# Minibinder mutations against a LytTR-type domain protein

The target is the HTH LytTR-type domain-containing protein from Philodulcilactobacillus myokoensis.

Target sequence: MKEVVNIKVNLFIDGKQSAEHADLYLKQMTDRYHKLIGELQNSDANLWGYHQDQIVPLDLKSVSKFYSSGQNIWVKMNQHDYEVKKRLYQLVKILPENFIQISRSEIVNFDLVDHLELTNTGMIKLIFKNHDFSYVSRRYVPKIKRRLGI

Starting binder: DDEEDFEELAALSFNPDASDAEIVAVIERLMGSFSAQAILRRFRRRLGPEQFERARRRIERALDADFDAQ

Modelled complex:
């Protein structure tokens, strides 16, 4: 909120605009301005999903998980699976904090998890809001418990 | 290798003497390369619907089982 005071905003609304745009004139780039620009662009760090001949931009709010299946990495977004060209270890470095790795083969968006089922097996079952599921491997359970305070 | 692990999982899931721990161990080896859902999808393609449902129920029982005796 304070840093909004440091930018003068002139708002012009015209339904005849060919596209939405913003011109920013800044004395210097800051981390706050970088985050603001990302929000204005609704950008997800240039992540793309591939399916046959289609290349679609990933909307991380709609992504439930990234996962491996053999040597290929996939993303589930809006109940569809797309291939991703990045490896899971690369994704961990760039994804927001709500994306947590739960096994060697899977990163989950905990914002879309509805609840957890704690079992006596040492694994944790994750139930998504759309009723899909994932399992936290036993090796990752201590990390997940610490991150979630449970 | 992954195909050997899928073959082992199939054999264990239809073996009435197989322990829950044996099934979980194979699943966790596969989880090094496949998400849990990816394991189930590949298993379904391998077995077909009827056999898959029998194996799935056995696998889910093993995953949810009490490991106090582990």
């Amino acid at each position: 909120m304070k840093e909004v005071v440091n930018i003068k905003v002139n708002l012009f609304i015209d339904g005849k605009q060919s596209a939405e745009h913003a011109d920013l004139y800044l004395k210097q780039m800051t981390d706050r301005y970088h985050k603001l620009i990302g929000e204005l662009q609704n950008s997800d760090a240039n992540l793309w999903g591939y399916h046959q001949d289609q290349i679609v931009p990933l909307d991380l709010k709609s992504v439930s998980k990234f996962y491996s299946s053999g040597q290929n990495i996939w993303v589930k977004m809006n109940q569809h699976d797309y291939e991703v060209k990045k490896r899971l270890y690369q994704l961990v470095k760039i994804l927001p904090e709500n994306f947590i790795q739960i096994s060697r083969s899977e990163i989950v968006n905990f914002d879309l998890v509805d609840h957890l089922e704690l079992t006596n097996t040492g694994m944790i079952k994750l139930i998504f809001k759309n009723h899909d599921f994932s399992y936290v491997s036993r090796r990752y359970v201590p990390k997940i418990k610490r991150r979630l305070g449970i | 290798d992954d195909e050997e692990d899928f073959e082992e999982l199939a054999a264990l899931s239809f073996n009435p003497d197989a322990s829950d721990a044996e099934i979980v161990a194979v699943i966790e080896r596969l989880m090094g390369s496949f998400s849990a859902q990816a394991i189930l999808r590949r298993f379904r393609r391998r077995l077909g619907p009827e056999q898959f449902e029998r194996a799935r129920r056995r696998i889910e029982r093993a995953l949810d089982a009490d490991f106090d005796a582990q």

Nothing here is measured: all structures and outcomes are computed predictions.

## Step 1: S35G

One would expect the S35G variant to bind far more weakly than the template, meaning the best design so far, here the starting binder. In a binder loop, S35 rests against target Y67 and hydrogen-bonds through its backbone to target S68 and S105. The variant has no reliable placement on the target. Glycine removes the side chain and adds flexibility, which may unsettle this version of the loop.

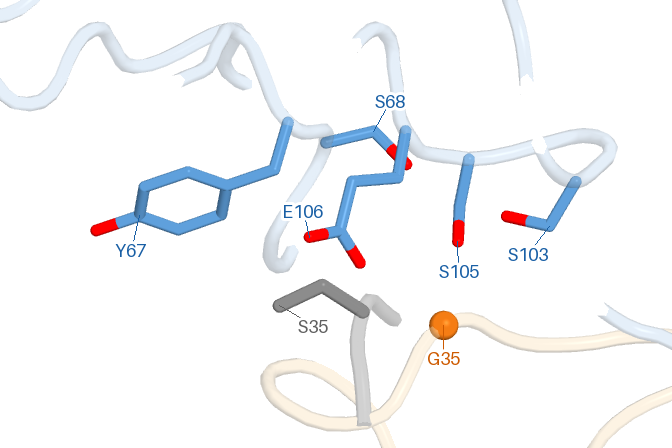
S35G near target Y67, S68 and S105, with the old side chain gray, the new residue orange and target residues blue. Only one of the repeated predictions is pictured each time, with dashes for its possible hydrogen bonds; the text counts only contacts that most of the models share.

## Step 2: M31Q and F34Q

Scoring of M31Q with F34Q places the pair far below the template. Binder M31, in helix 2, lies against target M123, Y135 and S137, while the loop's F34 covers target S69 and G70. No convincing complex emerges with the glutamines. Polar amides probably replace this hydrophobic packing poorly, though neither mutation can be blamed individually.

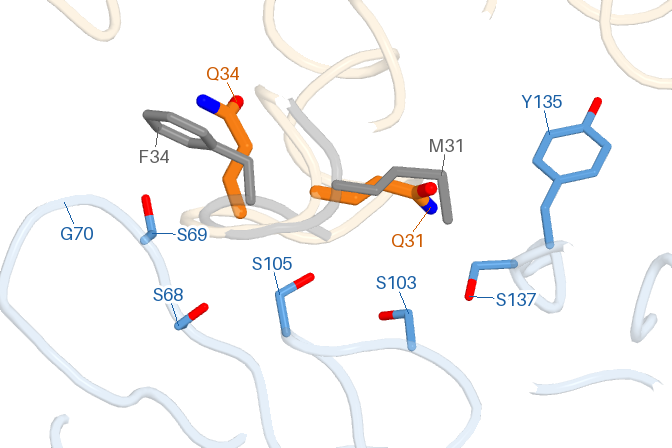
M31Q and F34Q with target S69, G70, Y135 and S137.

## Step 3: A36F

For the A36F variant, we'd expect binding to be much stronger than the template's. In binder helix 3, alanine reaches only target Y135, whereas phenylalanine meets both F133 and Y135. The larger ring likely buries more of this aromatic patch. Elsewhere, binder Q37 gains a hydrogen bond to the target F133 backbone, and binder L63 loses contact with target M123. A36F joins the template.

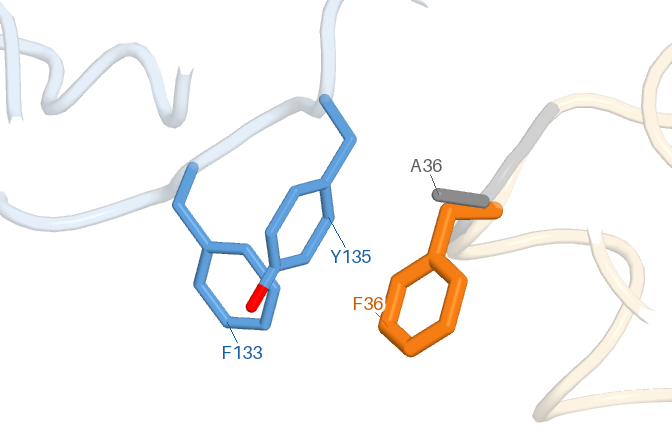
A36F beside target F133 and Y135.

## Step 4: F34Y

One would expect F34Y to bind much more weakly than the template. Binder F34 sits over target S69 and G70, its backbone bonded to target S105. Tyrosine adds only a hydroxyl, yet the variant cannot be placed with confidence. The old contacts do not explain so large an effect.

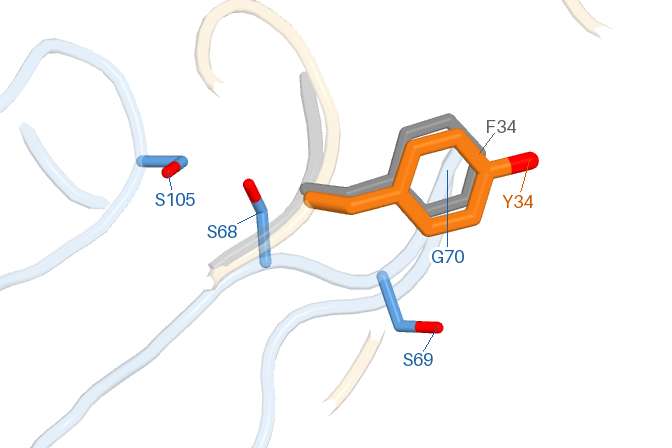
F34Y with target S68, S69, G70 and S105.

## Step 5: Q37N

Scoring puts Q37N far below the template. From binder helix 3, Q37 hydrogen-bonds to target D132 and the backbone of target F133. Asparagine keeps the amide but is one carbon shorter, which may make those bonds less favorable. There is no dependable model of this variant to check that against.

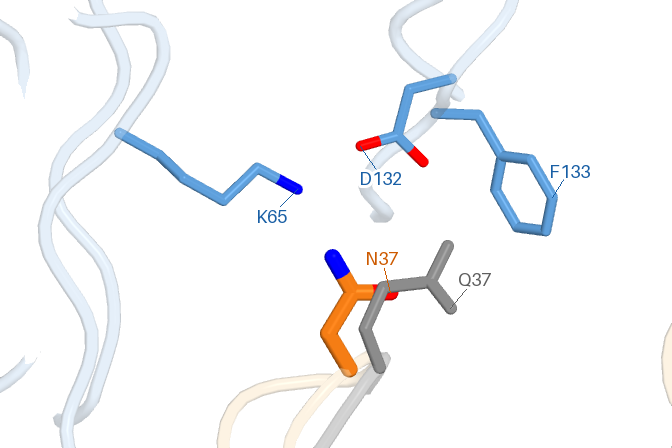
Q37N near target K65, D132 and F133.

## Step 6: S35G and Q37N

With S35G and Q37N together, we'd expect much weaker binding than the template's. The pair alters both the loop's contact with target Y67 and E106 and helix 3's bonds to target D132 and F133. The bound arrangement is uncertain, and nothing suggests that either mutation compensates for the other.

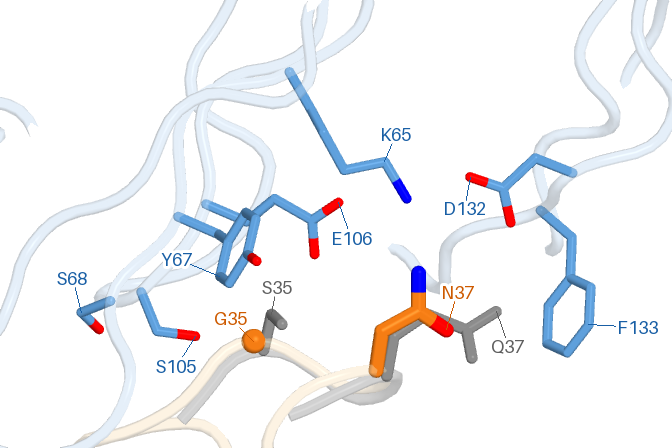
S35G and Q37N laid onto the template's pose, near target Y67, E106, D132 and F133.

## Step 7: S35G

One would expect S35G alone, now in the presence of binder F36, to bind far more weakly than the template. Serine here touches target Y67 and E106, and without it the binder again finds no clear position. The larger ring next door is apparently not enough to support a glycine.

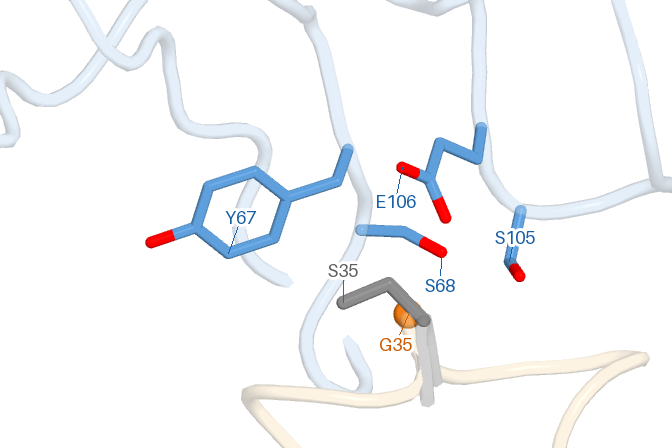
S35G overlaid on the template's pose, with target Y67, S68, S105 and E106.

## Step 8: S33G

Scoring of S33G places it far below the template. At the end of binder helix 2, S33 uses its backbone to hydrogen-bond with target S68 and G70. Glycine could make the same bonds in principle, but no trustworthy complex results. Its flexibility may loosen the helix end that presents them.

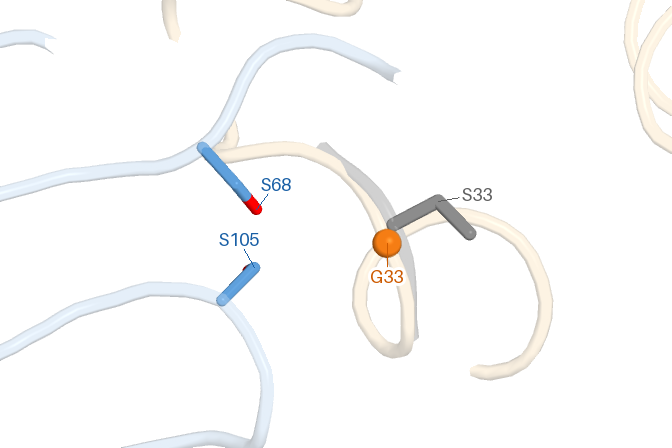
S33G laid onto the template's pose, beside target S68 and S105.

## Step 9: Q37N and E60N

For Q37N with E60N, we'd expect binding to be weaker than the template's. Binder N37 keeps the bonds to target D132 and F133, so the shorter amide can reach. In binder helix 4, E60 grazes target F133 while N60 makes no lasting contact, and L63 loses its backbone bond to target T121. Those losses may contribute, but the two mutations' shares are unclear.

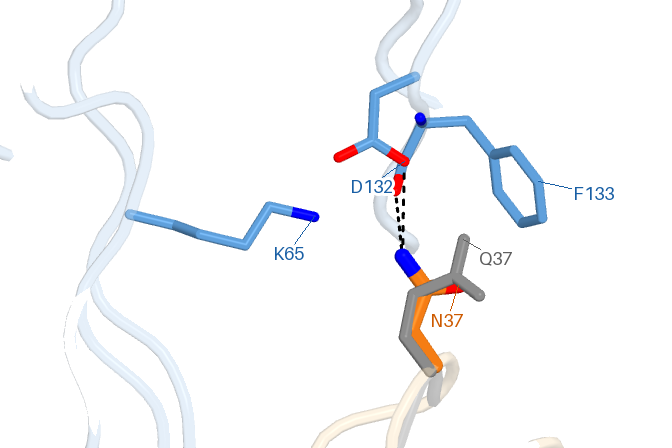
Q37N with target K65, D132 and F133.

## Step 10: V24I and A65G

One would expect V24I with A65G to bind more tightly than the template. In binder helix 2, V24 only brushes target T121, M123 and R138, whereas the larger isoleucine settles against T121. Binder loop position 65 stays in marginal contact with target N120 and T121.

Binder E60 now leans on target F133, and binder L63 takes over from M31 in touching target M123. Closer packing plausibly explains the gain, though neither mutation is tested alone. Both enter the template.

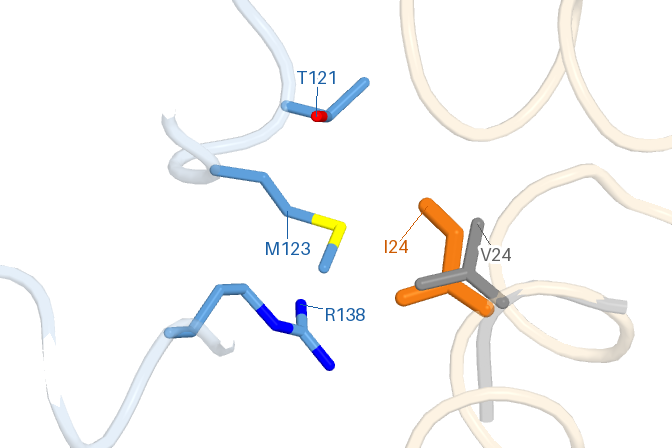
V24I beside target T121, M123 and R138.

## Step 11: Q37N

Scoring places Q37N far below the updated template. Here binder Q37 bonds to the target F133 backbone, without the earlier bond to D132. The variant has no well-defined binding mode, suggesting that glutamine's length still matters.

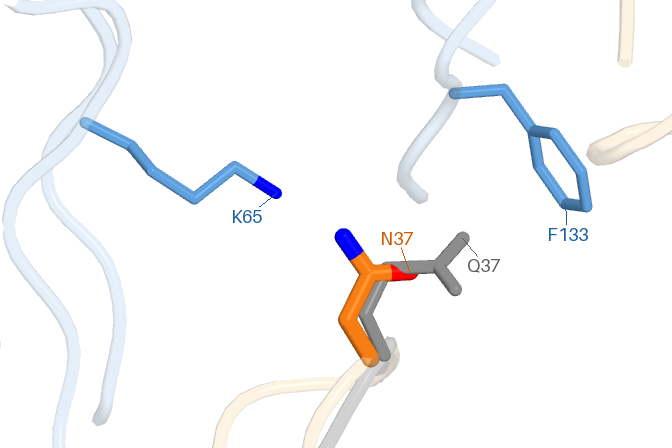
Q37N overlaid on the template's pose, near target K65 and F133.

## Step 12: F34Y and Q37N

For F34Y with Q37N, we'd expect far weaker binding than the template's. The ring over target S69 and G70 changes along with the amide bonded to target F133, and the new contacts cannot be assigned reliably. The result agrees with each mutation's earlier showing alone.

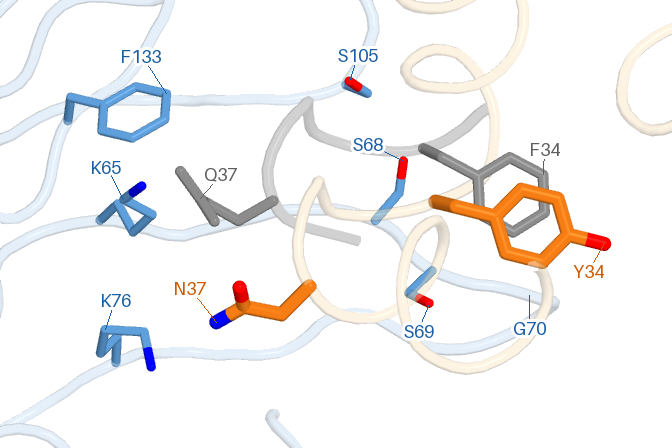
F34Y and Q37N with target S69, G70, S105 and F133.

## Step 13: F34Y and S35G

One would expect F34Y with S35G to bind more tightly than the template. Binder Y34 keeps phenylalanine's contacts with target S69, G70 and S105. Binder G35 retains the backbone bond to target S68 but gives up serine's contacts with target Y67, E106 and S105.

Nearby, the backbones of binder G32 and S33 gain bonds to target S105, and binder M31 regains target M123. Binder S33 loses its bond to target S68, and binder A38 its contact with target S69.

Each mutation fares badly alone, so glycine may let the loop adjust around tyrosine. Those single tests precede V24I and A65G, however, so the background could also matter. Both mutations are carried forward.

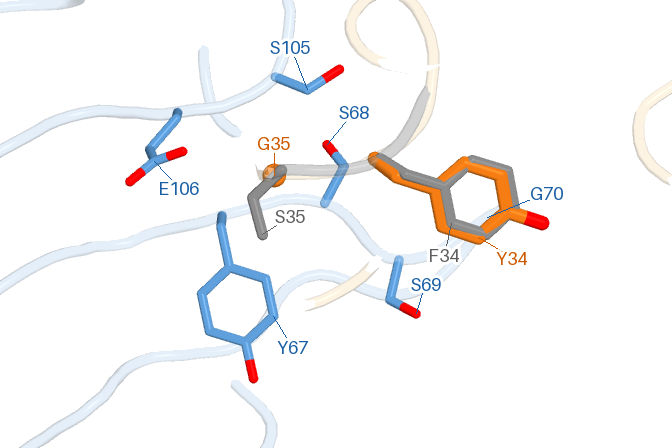
F34Y and S35G among target Y67, S68, S69, G70, S105 and E106.

## Step 14: A21E and Q37N

Scoring of A21E with Q37N puts the pair far below the template. Binder A21, in helix 2, has no persistent target contact, while binder Q37 still bonds to target F133. The variant yields no credible complex. Q37N's history makes it the likelier cause, but the added charge is not tested separately.

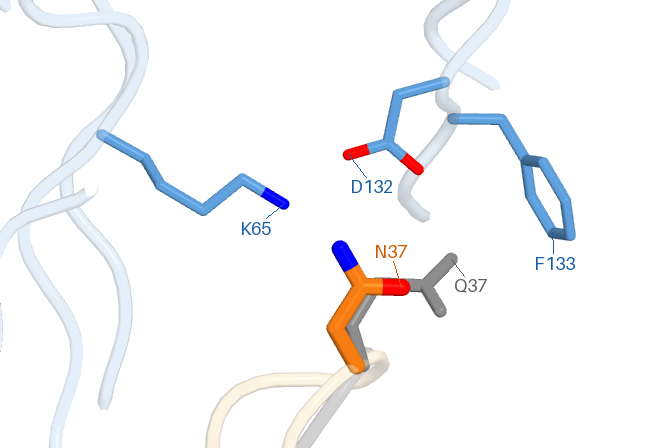
Q37N laid onto the template's pose, with target K65, D132 and F133.

## Step 15: S33G and Q37N

For S33G with Q37N, we'd expect much weaker binding than the template's. The binder S33 backbone now bonds to target G70 and S105, and binder Q37 to target F133. The variant's position is unresolved, so the remodelled loop does not appear to make this pair tolerable.

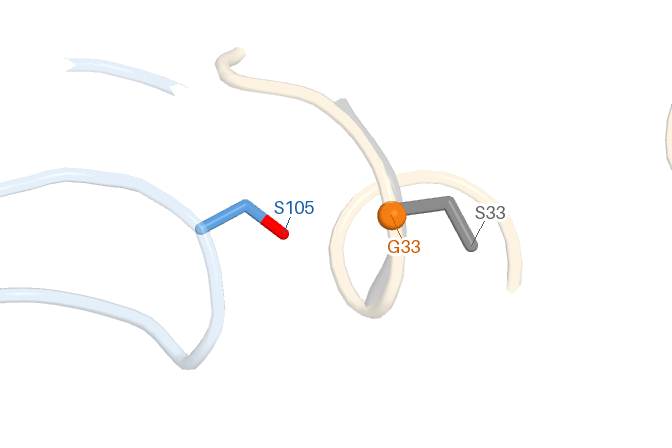
S33G overlaid on the template's pose, beside target S105.

## Step 16: I24D and E60V

One would expect I24D with E60V to bind far more weakly than the template. Binder I24 rests on target T121 and binder E60 on target F133, and no secure placement survives their replacement. Aspartate puts a charge where a hydrophobic side chain sat, and both new residues suit helices less well. Either mutation could be responsible.

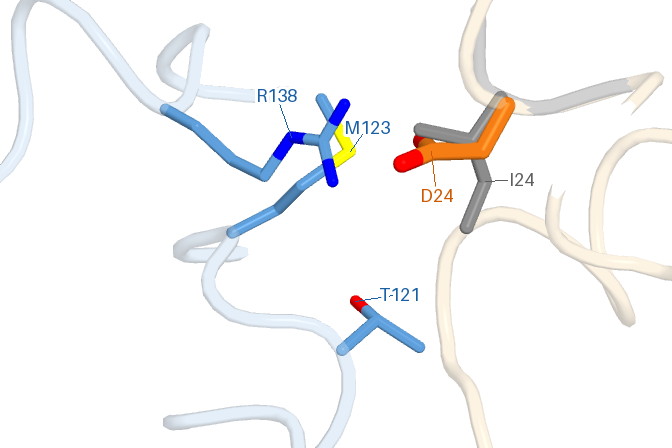
I24D laid onto the template's pose, near target T121, M123 and R138.

## The resulting design

The best design comes from step 13 and carries V24I, F34Y, S35G, A36F and A65G. It is predicted to bind far better than the start, with a confidently modelled interface.

Final binder: DDEEDFEELAALSFNPDASDAEIIAVIERLMGSYGFQAILRRFRRRLGPEQFERARRRIERALDGDFDAQ

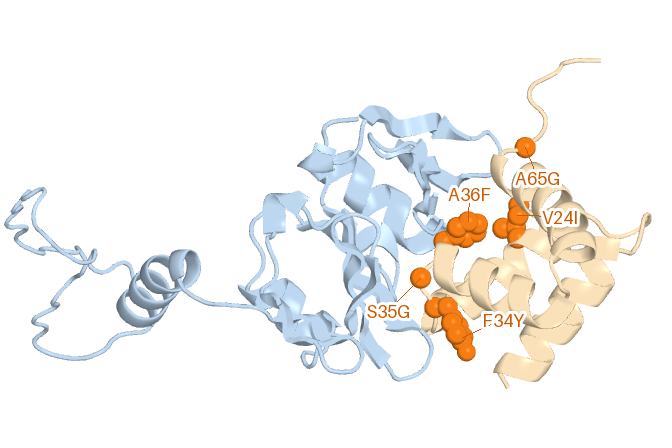
The final complex, with the target pale blue, the binder pale orange and side chains that differ from the start as orange spheres.

## What this target wants

The predictions favor an aromatic ring at binder position 36 against target F133 and Y135, the only gain traced to a single mutation. They also favor glutamine at 37, bonded to the target F133 backbone, and hydrophobic side chains at binder 24 and 31, near target T121 and M123. Binder L63 adds packing, while binder E28 and D64 form salt bridges with target R138 and K125 respectively, although these three positions are never varied.

Binder residues 31 to 35 hold target S68, G70 and S105 through backbone hydrogen bonds. Here the models prefer serine at 33 and an aromatic residue at 34, with Y34 and G35 succeeding only as a pair among the variants tried. They disfavor glycine at 33, asparagine at 37, and the combinations M31Q with F34Q and I24D with E60V.